# Nanobody variants against Laribacter RfaH

A glutamate on a strand of the transcription antitermination protein RfaH from Laribacter lay where CDR1 and CDR2 of the starting nanobody met the target. All binding effects described here, like the structures behind them, were computed rather than measured in a laboratory.

Target: MKTVSEEKMHWYLVHTKPRQEQCALQNLQQQGYQCYLPMLATEKLRQGRLVVSEEALFPRYLFIRLGLGQSDKSWAPIRSTRGVNQLVRFGTEPARIDDGLIERLRGHDAARANPEPLFRTGERVRLTDGPFAGIEGIYQMTDGESRVMVLIEFLTRPVVARVAPGSLRKVV

Starting nanobody: QVQLQESGGGLVQAGGSLRLSCAASGSIVSQARMTWYRQAPGKQREWVATMYMAGNLDYASSVEGRFTLSRDNAKNTVYLQMNSLKPEDTAVYYCNLLYGRRQYWGQGTQVTVSS

Numbering is sequential along each chain, not by an antibody scheme. The glutamate, target Glu54, formed a salt bridge with binder Arg33 and lay against binder Tyr52 and Met53. Binder Asp58 and Glu64 paired with the target's helical Arg106, while CDR3 reached target Glu43 and the loop around Pro115. Each variant was built on, and compared with, the running best.

## p.Arg33Thr + p.Tyr52Ile

In the model, p.Arg33Thr + p.Tyr52Ile rendered the binder far less sticky toward the target. Binder Arg33 in CDR1 had paired with target Glu54, and Tyr52 in CDR2 had rested on target Met39 and Glu54. With both charge and ring removed, the variant could not be placed reliably, so neither mutation could be singled out.

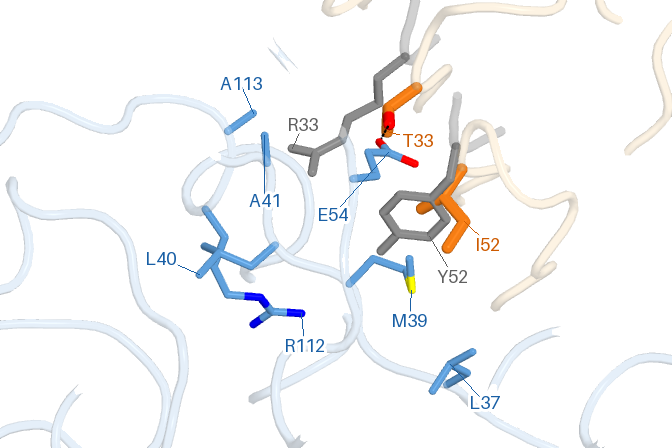
The p.Arg33Thr + p.Tyr52Ile sites, with old side chains in gray, new ones in orange and target residues, including Met39 and Glu54, in blue. Throughout, dashed lines are the polar contacts of just the one model drawn; a bond that most other predictions lack is treated as absent in the text.

## p.Asp58Asn + p.Tyr59Met

Where p.Asp58Asn + p.Tyr59Met was made in CDR2, predicted affinity climbed. Binder Asn58 gave up the salt bridge to target Arg106 but stayed against it and Tyr36, hydrogen-bonding to target Asp109 and the Arg106 backbone. A neutral amide plausibly suited the neighboring acid better than a carboxylate did. Binder Met59 made a backbone hydrogen bond to Arg106, which tyrosine had only grazed. Both mutations were carried forward.

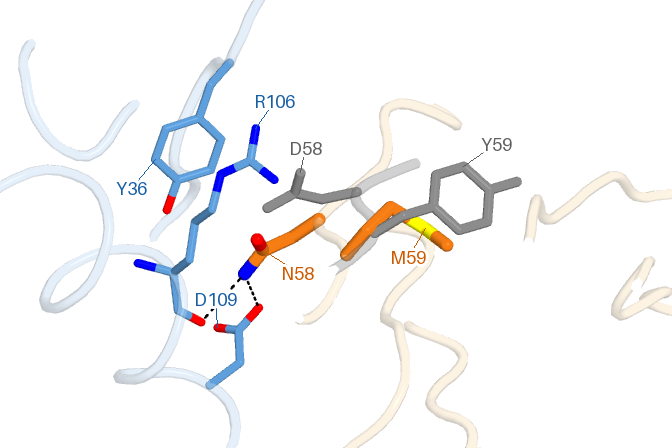
The p.Asp58Asn + p.Tyr59Met sites beside target Tyr36, Arg106 and Asp109.

## p.Arg33Lys + p.Thr50Ile + p.Gln103Asp

The prediction for p.Arg33Lys + p.Thr50Ile + p.Gln103Asp was that binding stayed roughly flat. Binder Lys33 only brushed target Glu54 and Asp109, both salt-bridge partners of the arginine, and Asp103 in CDR3 lost the glutamine's hydrogen bonds to target Ala113 and Asn114. New packing of binder Ile50 in CDR2 against target Ala110 may have compensated. The running best was unchanged.

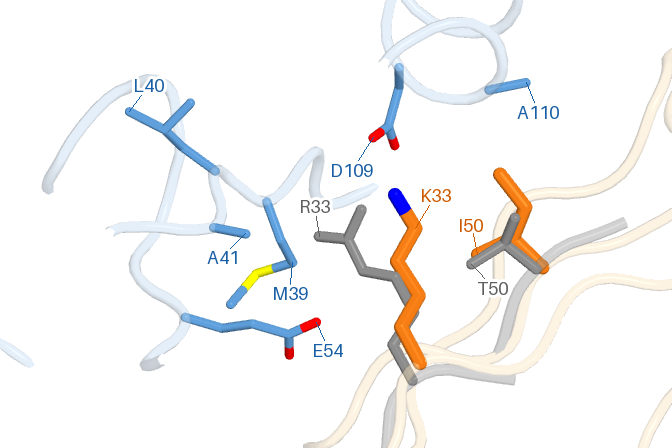
The p.Arg33Lys + p.Thr50Ile sites near target Glu54, Asp109 and Ala110.

## p.Gln31Glu + p.Asn58Asp + p.Gln103Glu

As modelled, p.Gln31Glu + p.Asn58Asp + p.Gln103Glu left the binder much less sticky. Binder position 31 in CDR1 made no stable contact either way. Binder Asp58 regained the salt bridge to target Arg106 but lost the bond to Asp109, Glu103 let go of target Ala113 and Asn114, and the pose shifted. The previous variant had tolerated an acid at binder position 103, casting suspicion on Asp58.

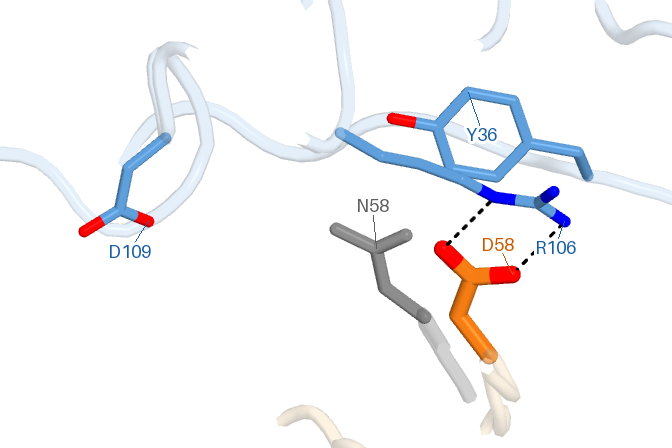
The p.Asn58Asp site with target Tyr36, Arg106 and Asp109.

## p.Tyr52Trp + p.Asn56Ile + p.Leu57Asp

With p.Tyr52Trp + p.Asn56Ile + p.Leu57Asp in CDR2, computed affinity rose. Binder Trp52 kept the tyrosine's hydrogen bond to target Asp109 and its packing on Met39 and Glu54, while extending to Leu40, Ala41, Arg112 and Ala113. The larger indole thus spanned strand and helix.

Binder Ile56 traded hydrogen bonds for packing against target Gln22, Leu25, Leu37 and Met39, a largely nonpolar patch. Binder position 57 had no lasting contact before or after. The pose shifted, bringing binder Arg33 onto target Ala41 and Ala113. All three mutations entered the running best.

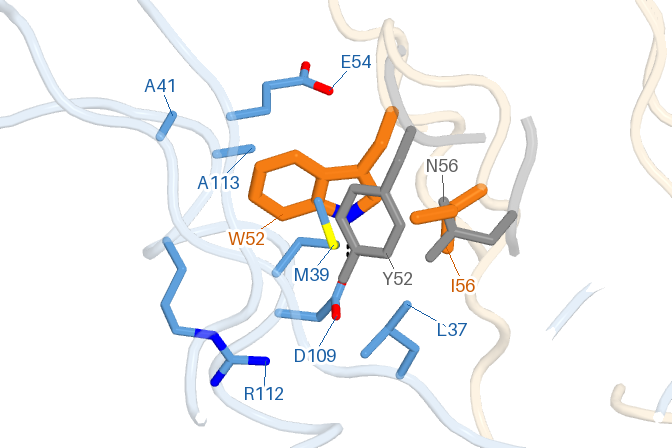
The p.Tyr52Trp + p.Asn56Ile sites among target Leu37, Met39, Ala41, Glu54, Asp109 and Ala113.

## p.Thr50Ala + p.Gly100Ile + p.Arg101Asn

For p.Thr50Ala + p.Gly100Ile + p.Arg101Asn, predicted binding was sharply down. Binder Ala50 lacked the hydroxyl that had bonded to target Asp109, and binder Trp52 and Asn58 also lost their bonds to that acid. In CDR3, Ile100 found no stable partner, and Asn101 hydrogen-bonded to target Glu43 but no longer lay along Pro115 and Pro117. Disruption around Asp109 was a plausible cause, though not an isolated one.

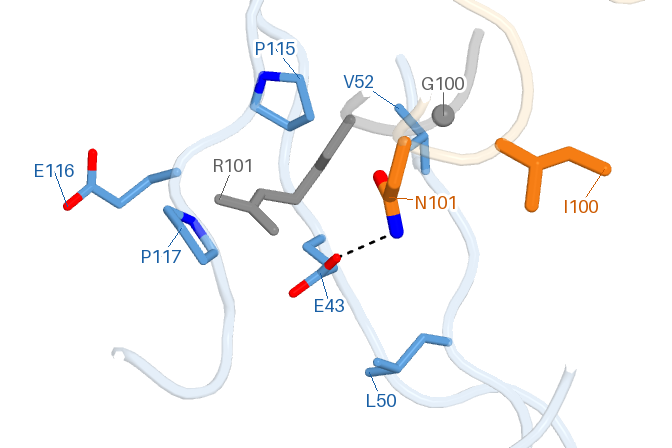
The p.Gly100Ile + p.Arg101Asn sites near target Glu43, Val52, Pro115 and Pro117.

## p.Trp52Tyr + p.Met59Tyr

In the prediction, p.Trp52Tyr + p.Met59Tyr made the binder less sticky. Binder Tyr52 still bonded to target Asp109 but no longer covered Leu40, Ala41 or Arg112, and binder Arg33 lost its salt bridge to target Glu54. New bonds from the binder Tyr59 backbone to target Arg106 and from binder Arg101 to target Glu43 apparently could not make up for this.

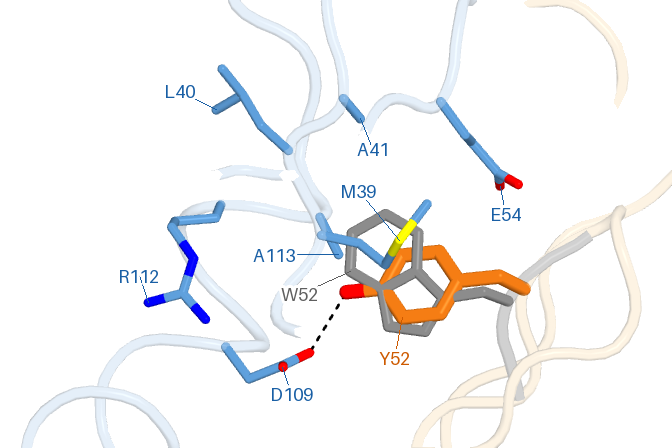
The p.Trp52Tyr site with target Met39, Leu40, Ala41, Glu54, Asp109 and Arg112.

## p.Gly55Glu + p.Asn58Ile

Where p.Gly55Glu + p.Asn58Ile was introduced, expected affinity slipped. Binder Gly55 in CDR2 had skimmed target Gln22, and glutamate there made no stable contact. Binder Ile58 still sat against target Tyr36 and Asp109 but could not reproduce the amide's hydrogen bonds to Asp109 and the Leu37 backbone. Packing alone seemed insufficient at this position.

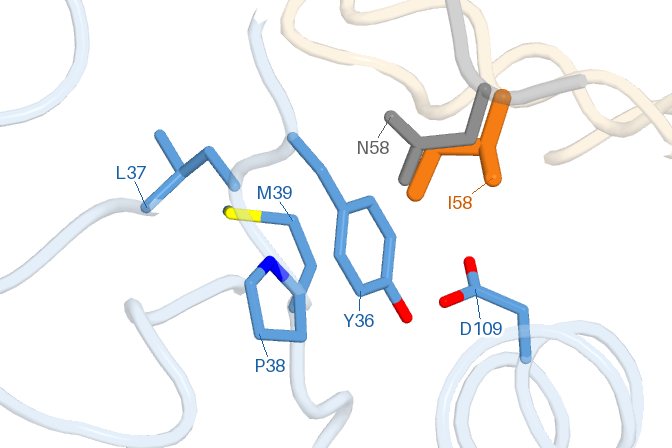
The p.Asn58Ile site beside target Tyr36, Leu37 and Asp109.

## p.Gly55Met + p.Ile56Phe + p.Arg101Phe

The computed call for p.Gly55Met + p.Ile56Phe + p.Arg101Phe was that binding fell steeply. Binder Met55 had no persistent partner. Binder Phe56 met the same patch around target Leu25 as isoleucine, and Phe101 met target Glu43, Pro115 and Pro117 as arginine had. These nearly unchanged contacts did not explain the result.

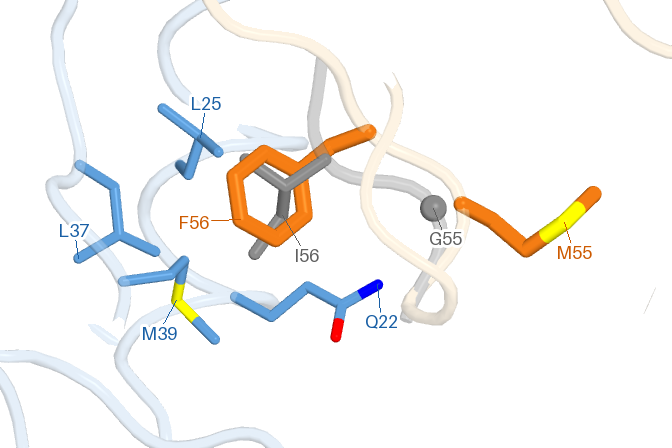
The p.Gly55Met + p.Ile56Phe sites near target Gln22, Leu25, Leu37 and Met39.

## p.Arg33His + p.Asn58Tyr + p.Arg101Asn

In the model, p.Arg33His + p.Asn58Tyr + p.Arg101Asn rendered the binder far less sticky, and it docked differently. Binder His33 left target Glu54 and only brushed Arg106. Binder Tyr58 moved from target Tyr36 and Asp109 to Asp99 and Glu103, and binder Asn101 from target Glu43 to Leu25 and Leu37. Replacing several polar anchors together probably undid the original orientation.

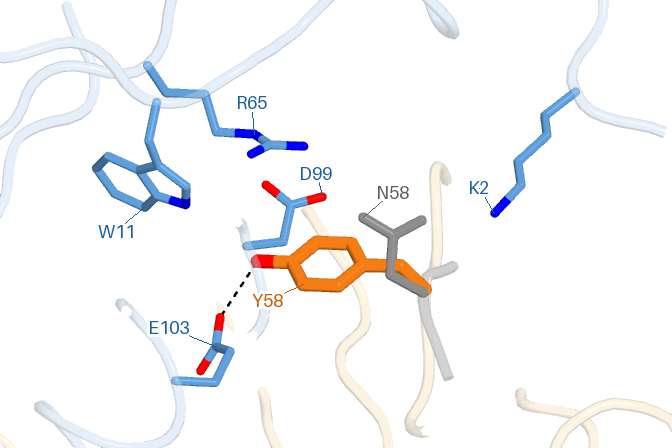
The p.Asn58Tyr site near target Asp99 and Glu103, with the old binder laid onto the new pose.

## p.Trp52Lys + p.Ala54His

With p.Trp52Lys + p.Ala54His, predicted affinity dropped heavily, and no dependable binding mode emerged. Lysine offered charge near target Glu54 and Asp109 but lacked the broad face of binder Trp52. Histidine added bulk where the backbone of binder Ala54 had bonded to target Gln22 and Glu54. Either mutation could have unseated CDR2.

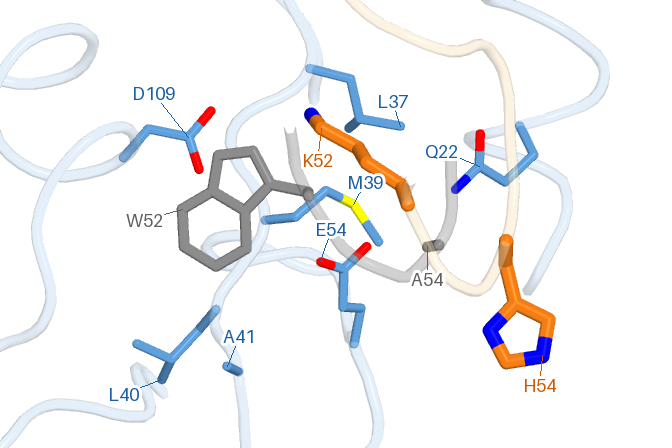
The p.Trp52Lys + p.Ala54His sites with target Gln22, Met39, Glu54 and Asp109.

## p.Arg33Thr + p.Gly100Arg + p.Arg101Tyr

For p.Arg33Thr + p.Gly100Arg + p.Arg101Tyr, modelled binding was about level, and the running best stood. Binder Thr33 replaced the salt bridge to target Glu54 with a hydrogen bond and still touched Ala113. Binder Arg100 gained a salt bridge to target Glu145, perhaps offsetting that loss, while Tyr101 bonded to target Glu43 and rested on Pro115. Binder Arg33 was therefore replaceable in this combination.

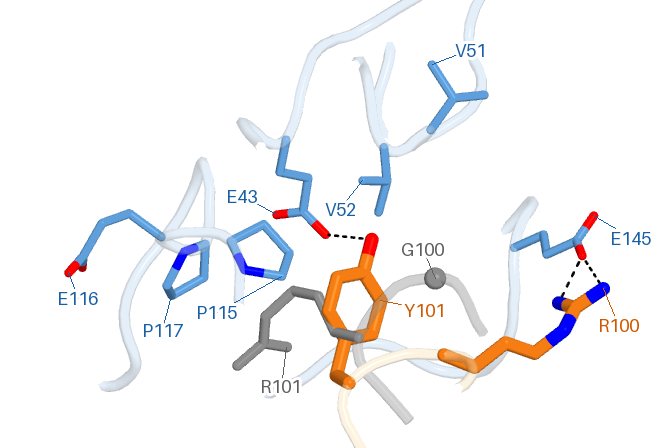
The p.Gly100Arg + p.Arg101Tyr sites near target Glu43, Pro115 and Glu145.

## p.Leu98Ile + p.Arg101Gln

As computed, p.Leu98Ile + p.Arg101Gln in CDR3 left the binder about as sticky as before. Binder Ile98 kept target Ala113 but lost Asn114, which binder Gln103 picked up. Binder Gln101 stayed against target Glu43 and Pro117, hydrogen-bonding to Glu43 and the Pro115 backbone, so positive charge appeared dispensable there. Neither mutation was retained.

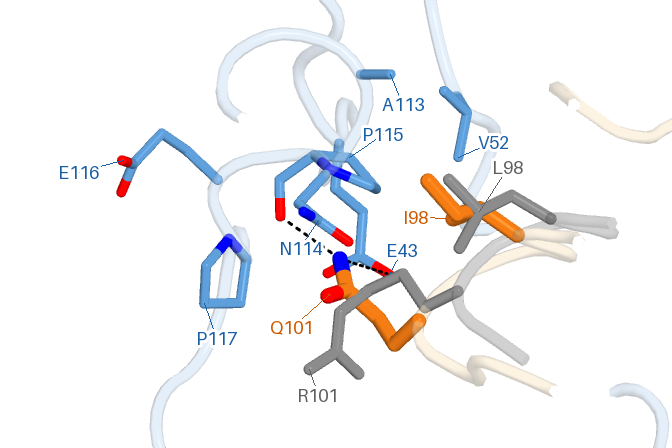
The p.Leu98Ile + p.Arg101Gln sites with target Glu43, Ala113, Asn114, Pro115 and Pro117.

## p.Trp52Tyr + p.Met53Ile

Where p.Trp52Tyr + p.Met53Ile was made, predicted affinity fell a long way. Binder Ile53 preserved the methionine's packing and backbone bond with target Glu54. Binder Tyr52 kept its bond to target Asp109 but lost Leu40, Ala41, Arg112 and Ala113, and the salt bridge from binder Arg33 to Glu54 vanished again. The recurrence suggested that the indole also helped position that arginine.

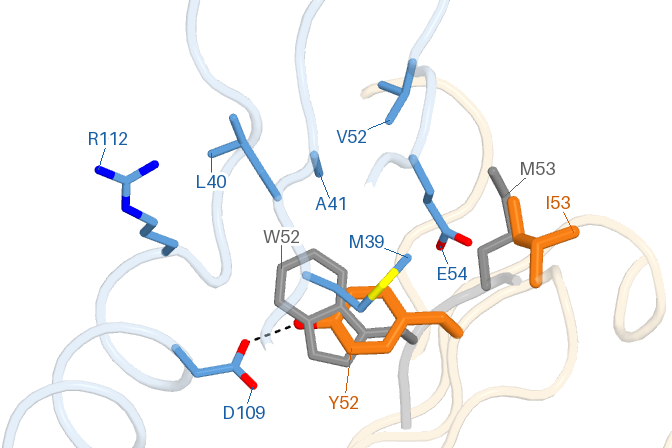
The p.Trp52Tyr + p.Met53Ile sites beside target Met39, Ala41, Glu54 and Asp109.

## p.Ala54Ile + p.Ile56Gly

The prediction for p.Ala54Ile + p.Ile56Gly was that binding went down. Binder Ile54 added packing on target Gln22, Met39 and Glu54, keeping the backbone bond to Glu54. Binder Gly56, however, only grazed target Gln22 and Leu25 and lost Leu37 and Met39. Nearby bulk apparently could not substitute for a side chain on that nonpolar patch.

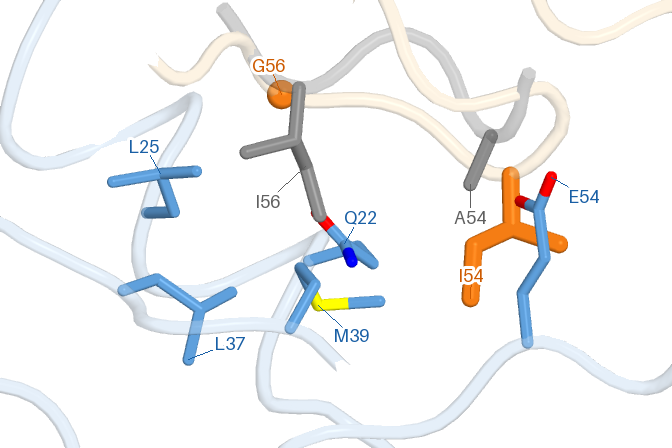
The p.Ala54Ile + p.Ile56Gly sites with target Gln22, Leu25, Leu37, Met39 and Glu54.

## p.Trp52Tyr + p.Asn58Asp

In the model, p.Trp52Tyr + p.Asn58Asp made the binder much less sticky, and the pose shifted. Binder Tyr52 retained only target Met39 and Glu54. Binder Asp58 paired with target Arg106 at the expense of bonds to Asp109 and the Leu37 backbone. Both positions thus released Asp109, and the restored salt bridge seemed a poor exchange.

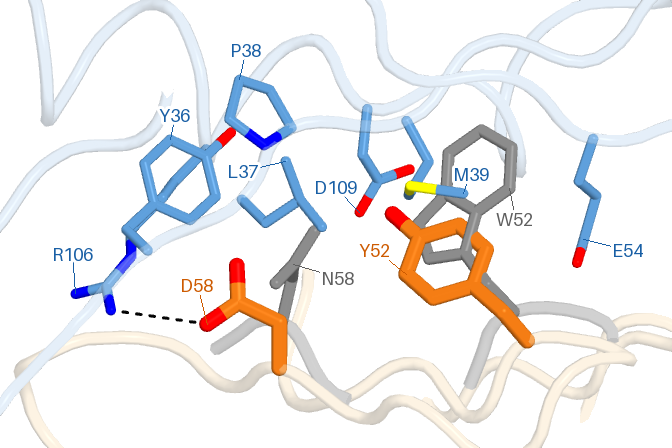
The p.Trp52Tyr + p.Asn58Asp sites among target Tyr36, Met39, Glu54, Arg106 and Asp109.

## p.Ile56Asp + p.Asn58Met

With p.Ile56Asp + p.Asn58Met, expected affinity plunged, and the model settled on no credible placement. Binder position 56, previously against target Leu25, Leu37 and Met39, now carried a charge. Binder position 58, previously bonded to target Asp109 and the Leu37 backbone, had lost its amide. Both were plausible chemical mismatches.

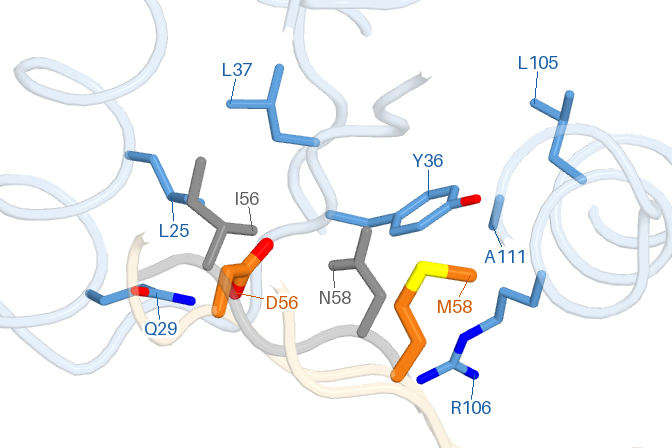
The p.Ile56Asp + p.Asn58Met sites near target Leu25, Tyr36, Leu37 and Arg106.

## p.Gly55Tyr + p.Gly100Pro

For p.Gly55Tyr + p.Gly100Pro, computed binding was essentially flat. Like the glycines they replaced, binder Tyr55 only skimmed target Gln22, and Pro100 only skimmed target Val52 and Pro115. Both positions appeared peripheral enough to accept these side chains, and the running best was kept.

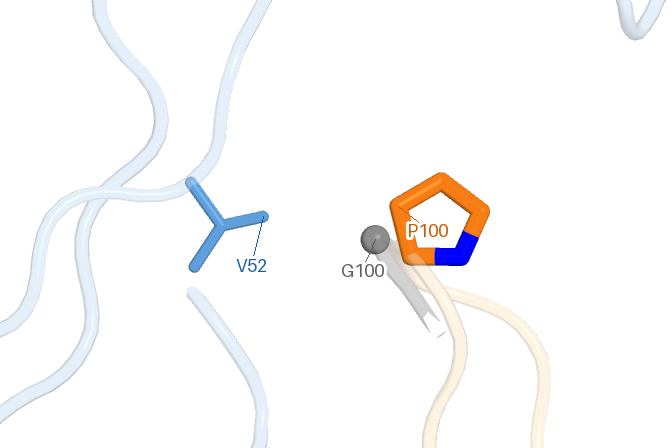
The p.Gly100Pro site beside target Val52.

## p.Tyr52Trp + p.Asn56Ile + p.Leu57Asp + p.Asp58Asn + p.Tyr59Met

The best design overall combined these CDR2 mutations. It was predicted to bind far better than the starting nanobody, with a confidently modelled interface.

Final nanobody: QVQLQESGGGLVQAGGSLRLSCAASGSIVSQARMTWYRQAPGKQREWVATMWMAGIDNMASSVEGRFTLSRDNAKNTVYLQMNSLKPEDTAVYYCNLLYGRRQYWGQGTQVTVSS

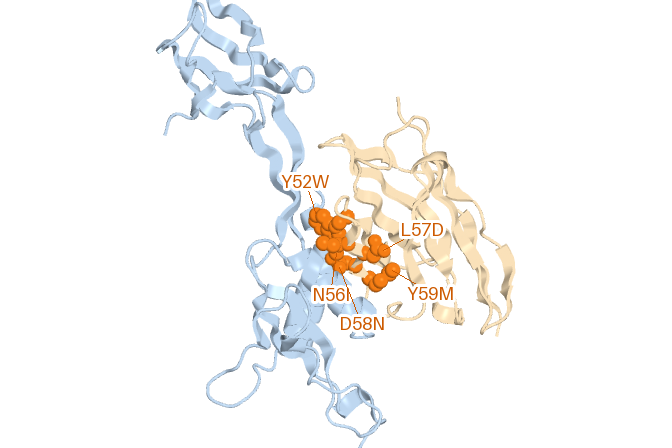
The final complex, with the target in pale blue, the binder in pale orange and side chains differing from the start as orange spheres.

The predictions favored a CDR2-centered interface, although mutations always came in groups and individual roles remained inferences. Binder position 52 was best served by tryptophan, spanning target Met39, Ala41, Glu54 and Ala113 while bonding to Asp109. Position 56 favored a branched hydrophobe, isoleucine, against target Leu25, Leu37 and Met39. Position 58 favored asparagine's neutral amide, which joined binder Thr50 and Trp52 in bonding to target Asp109.

Around this core, binder Arg33 and the backbone of positions 53 and 54 held target Glu54, and framework Trp47 and Glu64 engaged target Arg106. Binder position 101 accepted arginine, glutamine or tyrosine near target Glu43, while positions 55 and 100 tolerated some substitutions without predicted gain.

The predictions argued against giving up the indole at binder position 52, placing glycine or an acid at 56, and putting an acid or a hydrophobe at 58, even where the acid restored a salt bridge to target Arg106.